Single mutations in a 71-residue minibinder against a YbaK/aminoacyl-tRNA synthetase-associated domain

The target is a YbaK/aminoacyl-tRNA synthetase-associated domain-containing protein, and the binder is a minibinder of 71 residues.

Target sequence: MLADKTKLAALLAQLNINYEVIEHPPLHGSLDADAFMVERPGTRLKNLFLRDNEGKRHFLVITAHDKQLDLKVLSKQQGLSRLGFASSERLARYLKVAPGCVSMLSLMNDKQNEVSVWLDQDIWQGELFHCHPFENTQTWLLNKADLEQFFNFTEHQPRVVFLPSR
Starting design: MYEILSIGRDEDGIYVFAEDADGDLMNVYFDEENGKAAAIFEDDETNKEVEVLTYVIDGDKITLELEDLYQ

Predicted complex (target, then binder):
């Protein structure tokens, strides 16, 4: 069962977290997003759902929307077996969201704390972040302090690391 | 064309991890029960998953025909 934006809104209200809502049509890649998001404040993100080769460990890796990660270098740096892109079936299983709808907010759905979170240090210098609320027609703008509160409440403390690019 | 880096089986089925000549990674997951396959790779915002229409495995290479979501 996929996650419900209503429950997300209820959690953020419980935490006294405020956010701005941007309404938009479904965005299908960077060119669509660039055309619509011109002059909007905040950091736009890429949210990759990865797995190790054995499919035993899963990672939500968050970087700049225009950075292409070098997964081979990342795997080696972290001492992991070959990292790859997890399927939408696994995304729904662990984070309860569809492709194109994943964000840091999806971590509320990982109640068993099975997903590790890595934040690119390059994006974590920003103060305002574009987050999808489990759907691809809205973008919620949340500040860094509120996201840190969210991470603490959901028990998903991220590792802030350098993520290699290709 | 992609070079196969690993083939295995997990609880969801058979998978292939592969890379093209530019080093771009792609993962293919086969759903044996439904006879479908999906290819997953990096997009600007997230994992991009597309349906595999046909595939050919020849030694350590895999060639795919994918559904074009831009058409």
């Amino acid at each position: 069962m996929l996650a419900d934006k209503t429950k997300l809104a209820a959690l953020l209200a419980q935490l006294n977290i405020n956010y701005e809502v941007i309404e938009h049509p479904p965005l299908h890649g960077s060119l669509d997003a660039d055309a619509f998001m011109v002059e909007r404040p905040g950091t736009r993100l890429k949210n990759l759902f990865l797995r190790d080769n054995e499919g035993k460990r899963h990672f939500l890796v968050i970087t700049a929307h225009d950075k292409q990660l070098d997964l081979k270098v990342l795997s080696k740096q972290q001492g992991l077996s070959r990292l790859g892109f997890a399927s939408s079936e696994r995304l729904a299983r662990y984070l309860k969201v569809a492709p194109g709808c994943v964000s840091m907010l999806s971590l509320m759905n990982d109640k068993q704390n099975e997903v590790s979170v890595w934040l690119d240090q390059d994006i974590w210098q920003g103060e305002l972040f574009h987050c999808h609320p489990f759907e691809n027609t809205q973008t919620w703008l949340l500040n860094k302090a509120d996201l840190e509160q969210f991470f603490n409440f959901t028990e998903h403390q991220p590792r802030v690391v350098f993520l290699p690019s290709r | 064309m992609y070079e196969i880096l690993s083939i295995g089986r997990d609880e969801d089925g058979i998978y292939v991890f592969a890379e093209d000549a530019d080093g771009d990674l792609m993962n293919v997951y086969f759903d044996e029960e439904n006879g479908k396959a999906a290819a997953i790779f990096e997009d600007d915002e997230t994992n991009k998953e597309v349906e595999v229409l046909t595939y050919v495995i020849d030694g350590d290479k895999i060639t795919l025909e994918l559904e074009d979501l831009y058409q």

Every structure and every effect on binding described here was computed, not measured in a laboratory.

The first mutant was D24N, made in the starting design. D24 lies on the binder's third strand, where its side chain hydrogen-bonded to the target's Q68 and formed a salt bridge with the target's R166. Predicted binding was essentially unchanged, so the starting design remained the best design so far. N24 kept hydrogen bonds to both Q68 and R166 and also packed against R166. The amide lacks the acid's charge, but its polarity probably let it replace the salt bridge with a hydrogen bond at little cost.

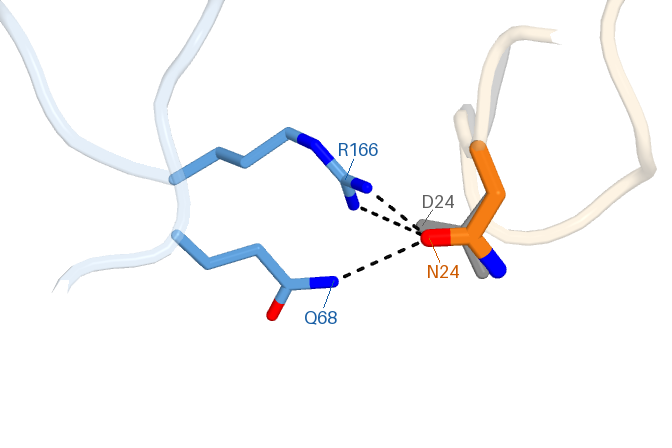
Close-up of D24N, with the old side chain in gray, the new one in orange and the target's Q68 and R166 in blue. Throughout, dashed lines are the polar contacts of just the one model drawn; the text counts only contacts that most of the models share.

D43V came next, again in the starting design. D43 sits on the binder's fourth strand, at the edge of the interface, where it made only slight contact with the target's G29 and K46. The mutant was expected to be a much weaker binder, and the starting design was kept. The model did not settle on a reliable placement for V43, so its contacts cannot be read with any confidence. Valine removes a negative charge near a lysine, but so slight a contact does not explain so large a predicted loss.

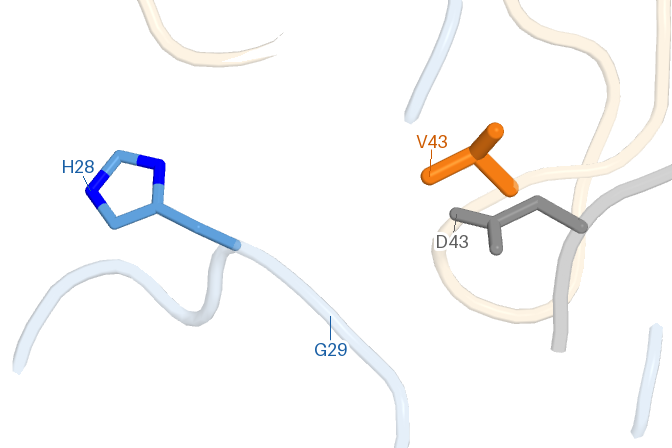
Close-up of D43V, with the target's H28 and G29.

The next mutant, L5N, changed a residue on the binder's first strand. In the starting design, L5 rested its nonpolar side chain against the target's R82. The modelled interface deteriorated, and the mutation was not carried forward. N5 had almost no contact with R82, and the binder's F17 also lost its packing on that arginine. A likely reason is that asparagine, being smaller and more polar than leucine, offers less nonpolar surface to the long side chain of R82.

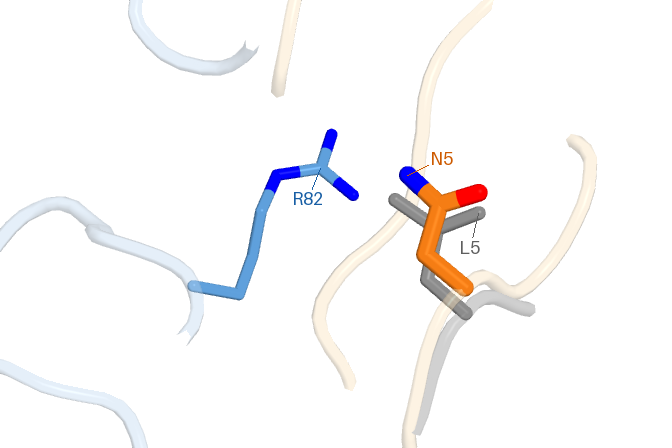
Close-up of L5N, with the target's R82.

E42L was also made in the starting design. E42, on the binder's fourth strand, formed a salt bridge with the target's K46, hydrogen-bonded to the backbone of L69, and packed against K46, L48, Q68 and F85. The mutation was expected to reduce affinity, so the starting design stayed in place. L42 packed on the target's L71 and F85 but had no polar partner. Leucine fits the greasy part of this surface, yet it cannot pair with a lysine, and the lost salt bridge probably outweighed the new nonpolar contact.

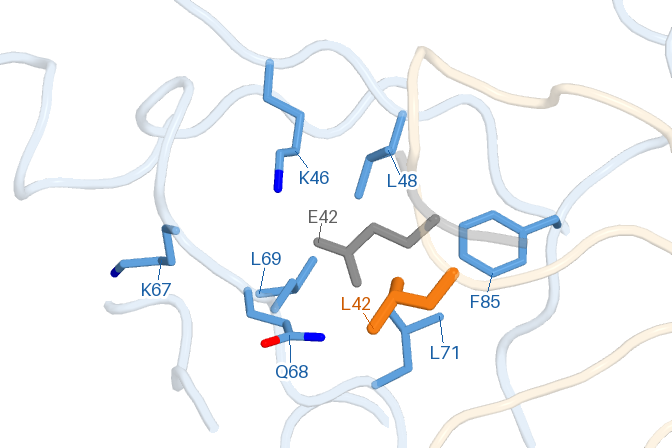
Close-up of E42L, with the target's K46, L48, K67, Q68, L69, L71 and F85.

N47Q altered the binder's fifth strand. The binder's N47 used its side chain to hydrogen-bond to the backbone of the target's F49 and A86, and it packed against F49 and F85. This mutant was expected to be a stronger binder than the starting design and became the best design so far. Q47 kept all of those contacts, added packing on V102, and paired backbone to backbone with G100. Glutamine carries the same amide as asparagine on a longer side chain, which probably let it reach V102 without giving up its polar contacts.

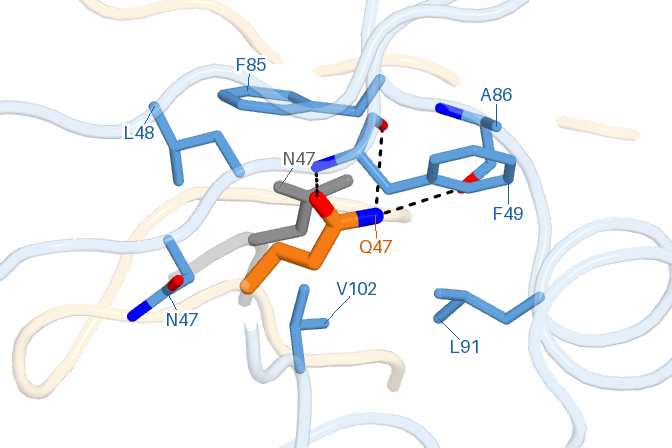
Close-up of N47Q, with the target's N47, L48, F49, F85, A86, L91 and V102.

Y15V was then made on top of N47Q. Y15, on the binder's second strand, hydrogen-bonded to both the side chain and the backbone of the target's N53. Predicted binding improved again, and the double mutant Y15V/N47Q became the best design so far. V15 itself made only slight contact with the target's R51. Elsewhere, the binder's E11 gained a salt bridge with R90 and D12 gained a hydrogen bond to S87, while D12 lost its salt bridge with R93 and L5 its packing on R82. The contacts at position 15 do not explain the improvement; all they suggest is that the tyrosine's hydrogen bonds were not essential.

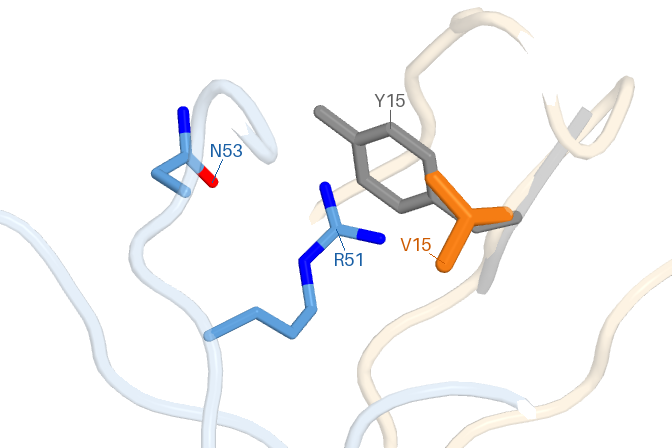
Close-up of Y15V, with the target's R51 and N53.

E49Q returned to the fifth strand. In the best design so far, the binder's E49 hydrogen-bonded to the side chain of the target's S88 and packed on P99. The mutant was expected to be a weaker binder, and E49 was retained. Q49 still hydrogen-bonded to S88, now to its backbone as well, but lost the packing on P99. The new polar contacts look adequate by themselves, so they do not explain the result; the missing negative charge may contribute.

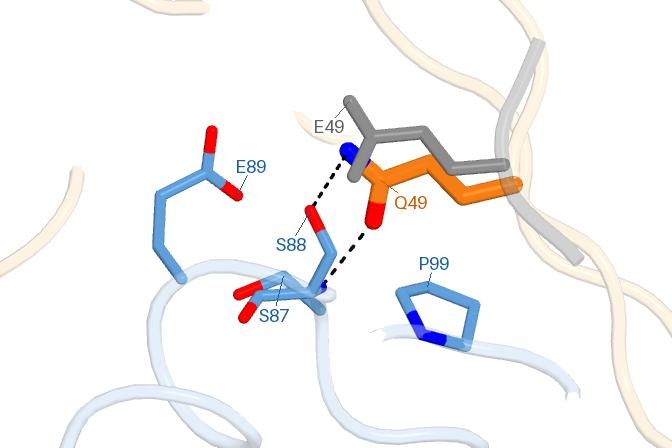
Close-up of E49Q, with the target's S87, S88, E89 and P99.

D24N was tried a second time, now in the Y15V/N47Q background. D24 still hydrogen-bonded to the target's Q68 and formed a salt bridge with R166. As before, predicted binding was about the same, and the best design so far kept its aspartate. N24 held a hydrogen bond to R166 but lost the one to Q68. With the same outcome in both backgrounds, it seems that a polar side chain of this size is enough here, with or without a charge.

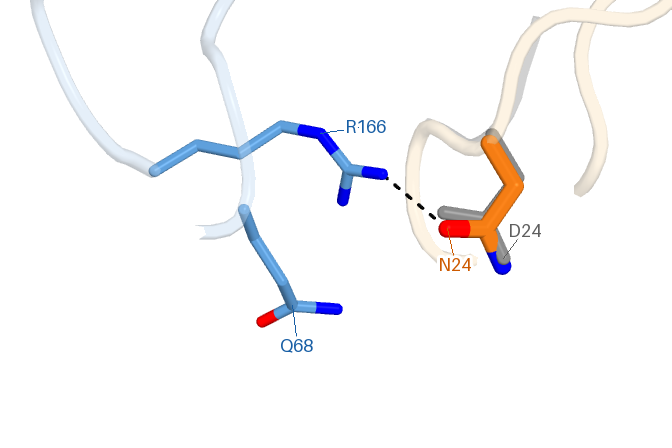
Close-up of D24N in the later background, with the target's Q68 and R166.

Y70S changed a loop residue near the end of the binder chain, where the aromatic ring of Y70 packed on the target's H28. The modelled interface neither improved nor deteriorated appreciably, and the best design so far was left as it was. S70 had no lasting contact with the target, and the binder's E45 lost its hydrogen bond to H65. The ring's contact with H28 therefore probably contributed little to predicted binding.

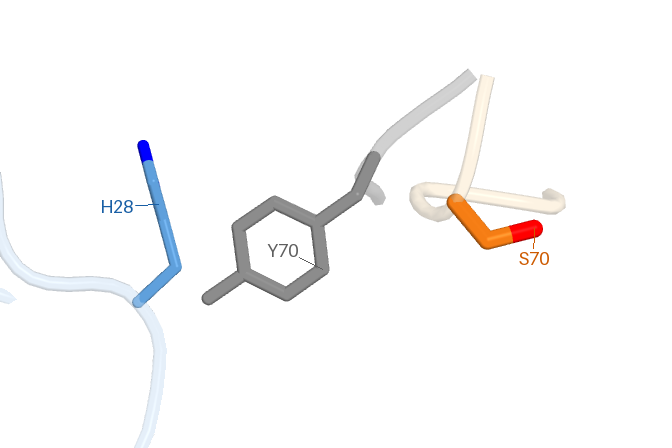
Close-up of Y70S, with the target's H28.

Q47S tested a much shorter side chain on the fifth strand. Q47 hydrogen-bonded to the backbone of the target's F49 and A86, packed on F49, F85 and V102, and paired through its backbone with G100. Predicted binding was reduced, and Q47 stayed. S47 kept only some packing on F85. Serine is polar but short, so it probably could not reach the partners that glutamine had held.

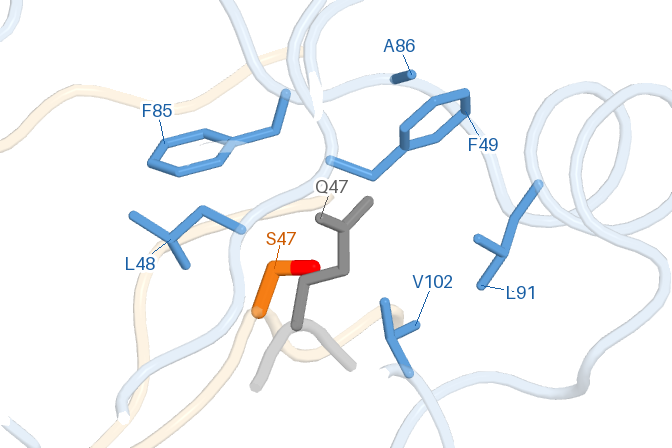
Close-up of Q47S, with the target's L48, F49, F85, A86, L91 and V102.

E45D shortened an acidic side chain in a binder loop. E45 formed a salt bridge with the target's R44, hydrogen-bonded to and packed on H65, and paired backbone to backbone with the target's N47. Affinity was expected to stay about the same, so E45 was kept. D45 lost the salt bridge and the hydrogen bond to H65, but it packed on K46 and H65 and preserved the backbone pairing. The salt bridge with R44 was apparently worth little in the prediction.

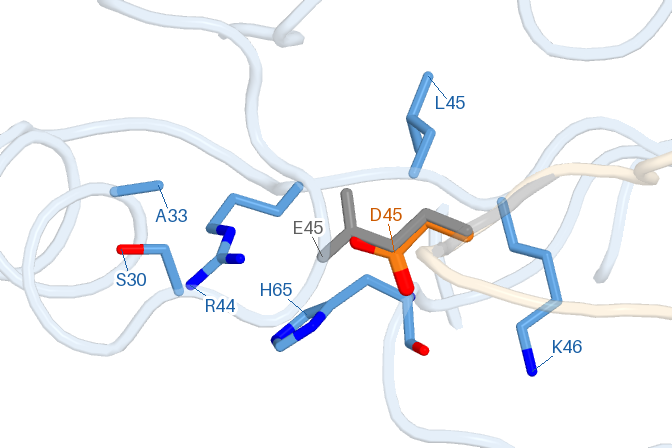
Close-up of E45D, with the target's S30, A33, R44, L45, K46 and H65.

Q47M put a long, nonpolar side chain where Q47 had combined hydrogen bonds to the backbone of the target's F49 and A86 with packing on F49, F85 and V102. Predicted binding was unchanged to any meaningful degree, and the best design so far kept its glutamine. M47 lost the side-chain hydrogen bonds and the contact with V102, but it packed on L48, F49, F85 and P99 and kept the backbone pairing with G100. Its nonpolar bulk probably made up for the lost polar contacts.

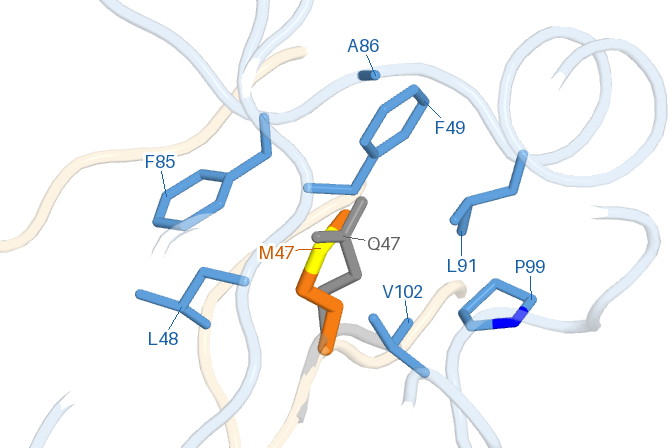
Close-up of Q47M, with the target's L48, F49, F85, A86, L91, P99 and V102.

E11W replaced an acid with a large aromatic residue in a binder loop. E11 formed salt bridges with the target's R90 and R93 and packed on R90. The mutant was expected to bind about as well as the best design so far, which was not replaced. W11 packed across E89, R90 and R93. Broad aromatic contact with the arginine side chains probably offset the loss of charge pairing.

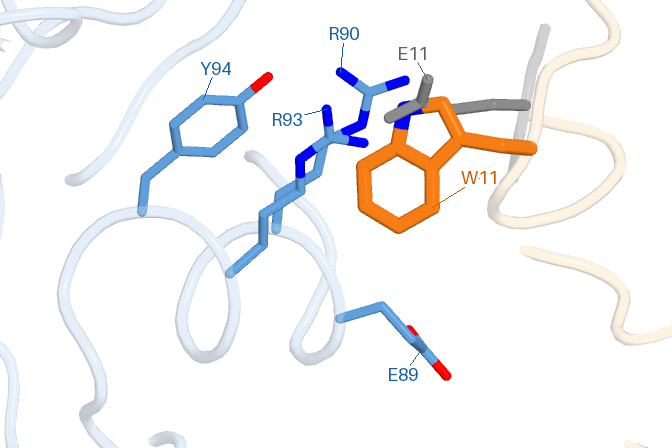
Close-up of E11W, with the target's E89, R90, R93 and Y94.

N27D kept the size of a third-strand side chain but gave it a negative charge. N27 hydrogen-bonded to the backbone of the target's F85 and packed on G84. The mutation was expected to reduce affinity and was not carried forward. D27 kept the hydrogen bond and packed on F85 in place of G84, while the binder's F17 lost contact with R82 and L83. The likeliest cause is the new charge, which is poorly suited to a place beside a phenylalanine.

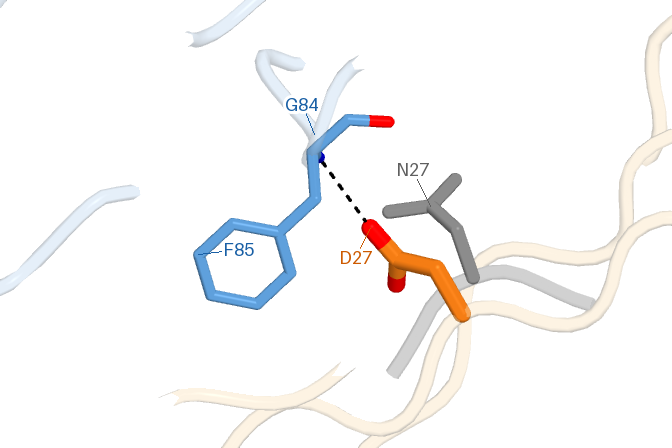
Close-up of N27D, with the target's G84 and F85.

Y70N revisited the loop position where Y70 packed on the target's H28. Predicted binding was again about the same, and Y70 remained. N70 had no lasting contact with the target, and the binder's D44 and E45 also lost contacts, with H28 and H65 respectively. Like the serine, the asparagine suggests that this position has little influence on the prediction.

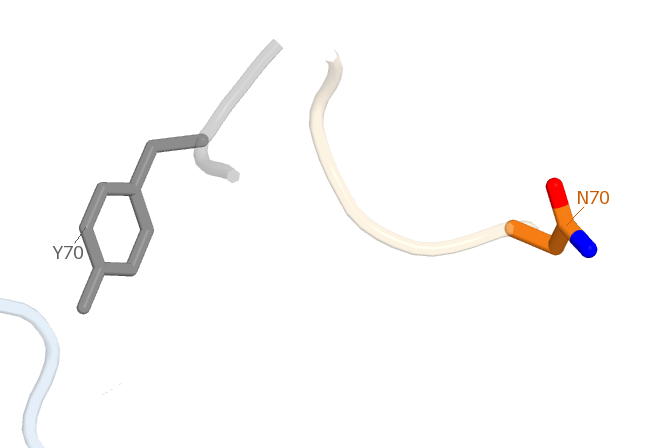
Close-up of Y70N, with the old binder laid onto the new pose and no target residue near enough to be drawn.

E45N removed the charge from the loop residue that had formed a salt bridge with the target's R44 and a hydrogen bond to H65. The modelled interface was no better and no worse overall, and E45 was kept. N45 packed on K46 and H65 and preserved the backbone pairing with the target's N47, just as D45 had. Neither the length nor the charge of the glutamate therefore appears critical.

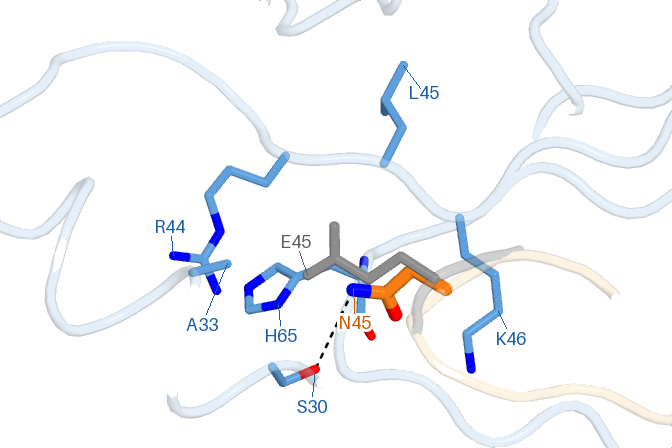
Close-up of E45N, with the target's S30, A33, R44, L45, K46 and H65.

F17N replaced an aromatic residue on the binder's second strand. F17 packed against the target's R51, R82, L83 and G84. The mutant was expected to be a weaker binder, and F17 was retained. N17 still packed on R82 and gained a hydrogen bond to the backbone of L83, but it lost the rest of the packing. One polar contact probably could not replace the broad nonpolar surface of the ring.

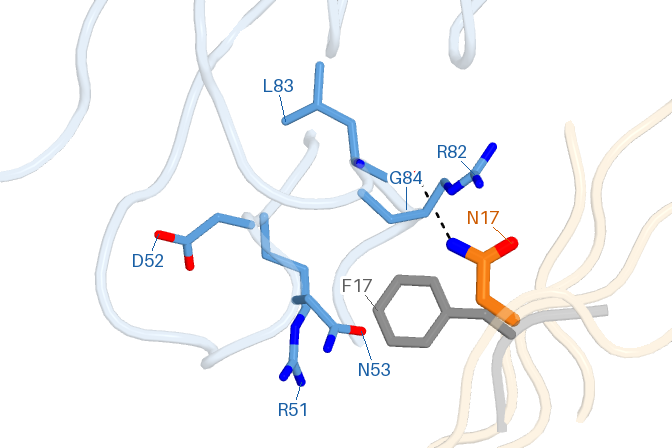
Close-up of F17N, with the target's R51, D52, N53, R82, L83 and G84.

The best design overall was the double mutant Y15V/N47Q, which was expected to be a much stronger binder than the starting design and was modelled with a confident interface.

Final design: MYEILSIGRDEDGIVVFAEDADGDLMNVYFDEENGKAAAIFEDDETQKEVEVLTYVIDGDKITLELEDLYQ

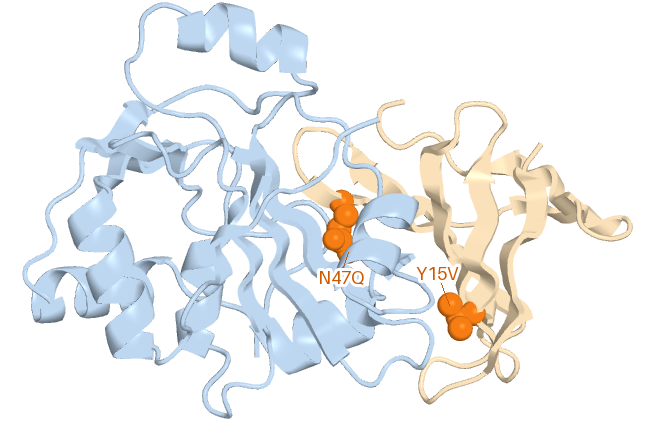
The whole final complex, with the target in pale blue, the binder in pale orange, and the side chains that differ from the starting design as orange spheres.

Taken together, the predictions favor a binder that meets this target's nonpolar strand surface and its basic residues with different kinds of side chain. Position 47 faces F49 and F85 and calls for length: glutamine and methionine were predicted to do about equally well, asparagine less well than glutamine, and serine worse too. Position 17 favors an aromatic ring against R51, R82, L83 and G84. Position 27 favors a neutral amide beside G84 and F85, not an acid. Position 42 favors an acid that can pair with K46, and position 49 favors glutamate near S88, though the contacts leave that preference partly unexplained. Leucine was preferred to asparagine at position 5, but this was tested only in the starting design, and L5 no longer packed on R82 in the final one.

Other positions were more forgiving. Position 24 accepted aspartate or asparagine, position 45 accepted glutamate, aspartate or asparagine, and position 70 accepted tyrosine, serine or asparagine. At position 11, facing R90 and R93, either an acid or a tryptophan served. The acids D10, D12 and E19 also paired with basic target residues in the final model, but they were never varied, so their importance is untested. Valine was favored over tyrosine at position 15 for reasons the contacts do not show.

What the predictions advise against is shortening the side chain at position 47, placing a charge at position 27, giving up the ring at position 17 or the acid at position 42, and putting valine at position 43, where the predicted loss was large even though the original residue hardly met the target.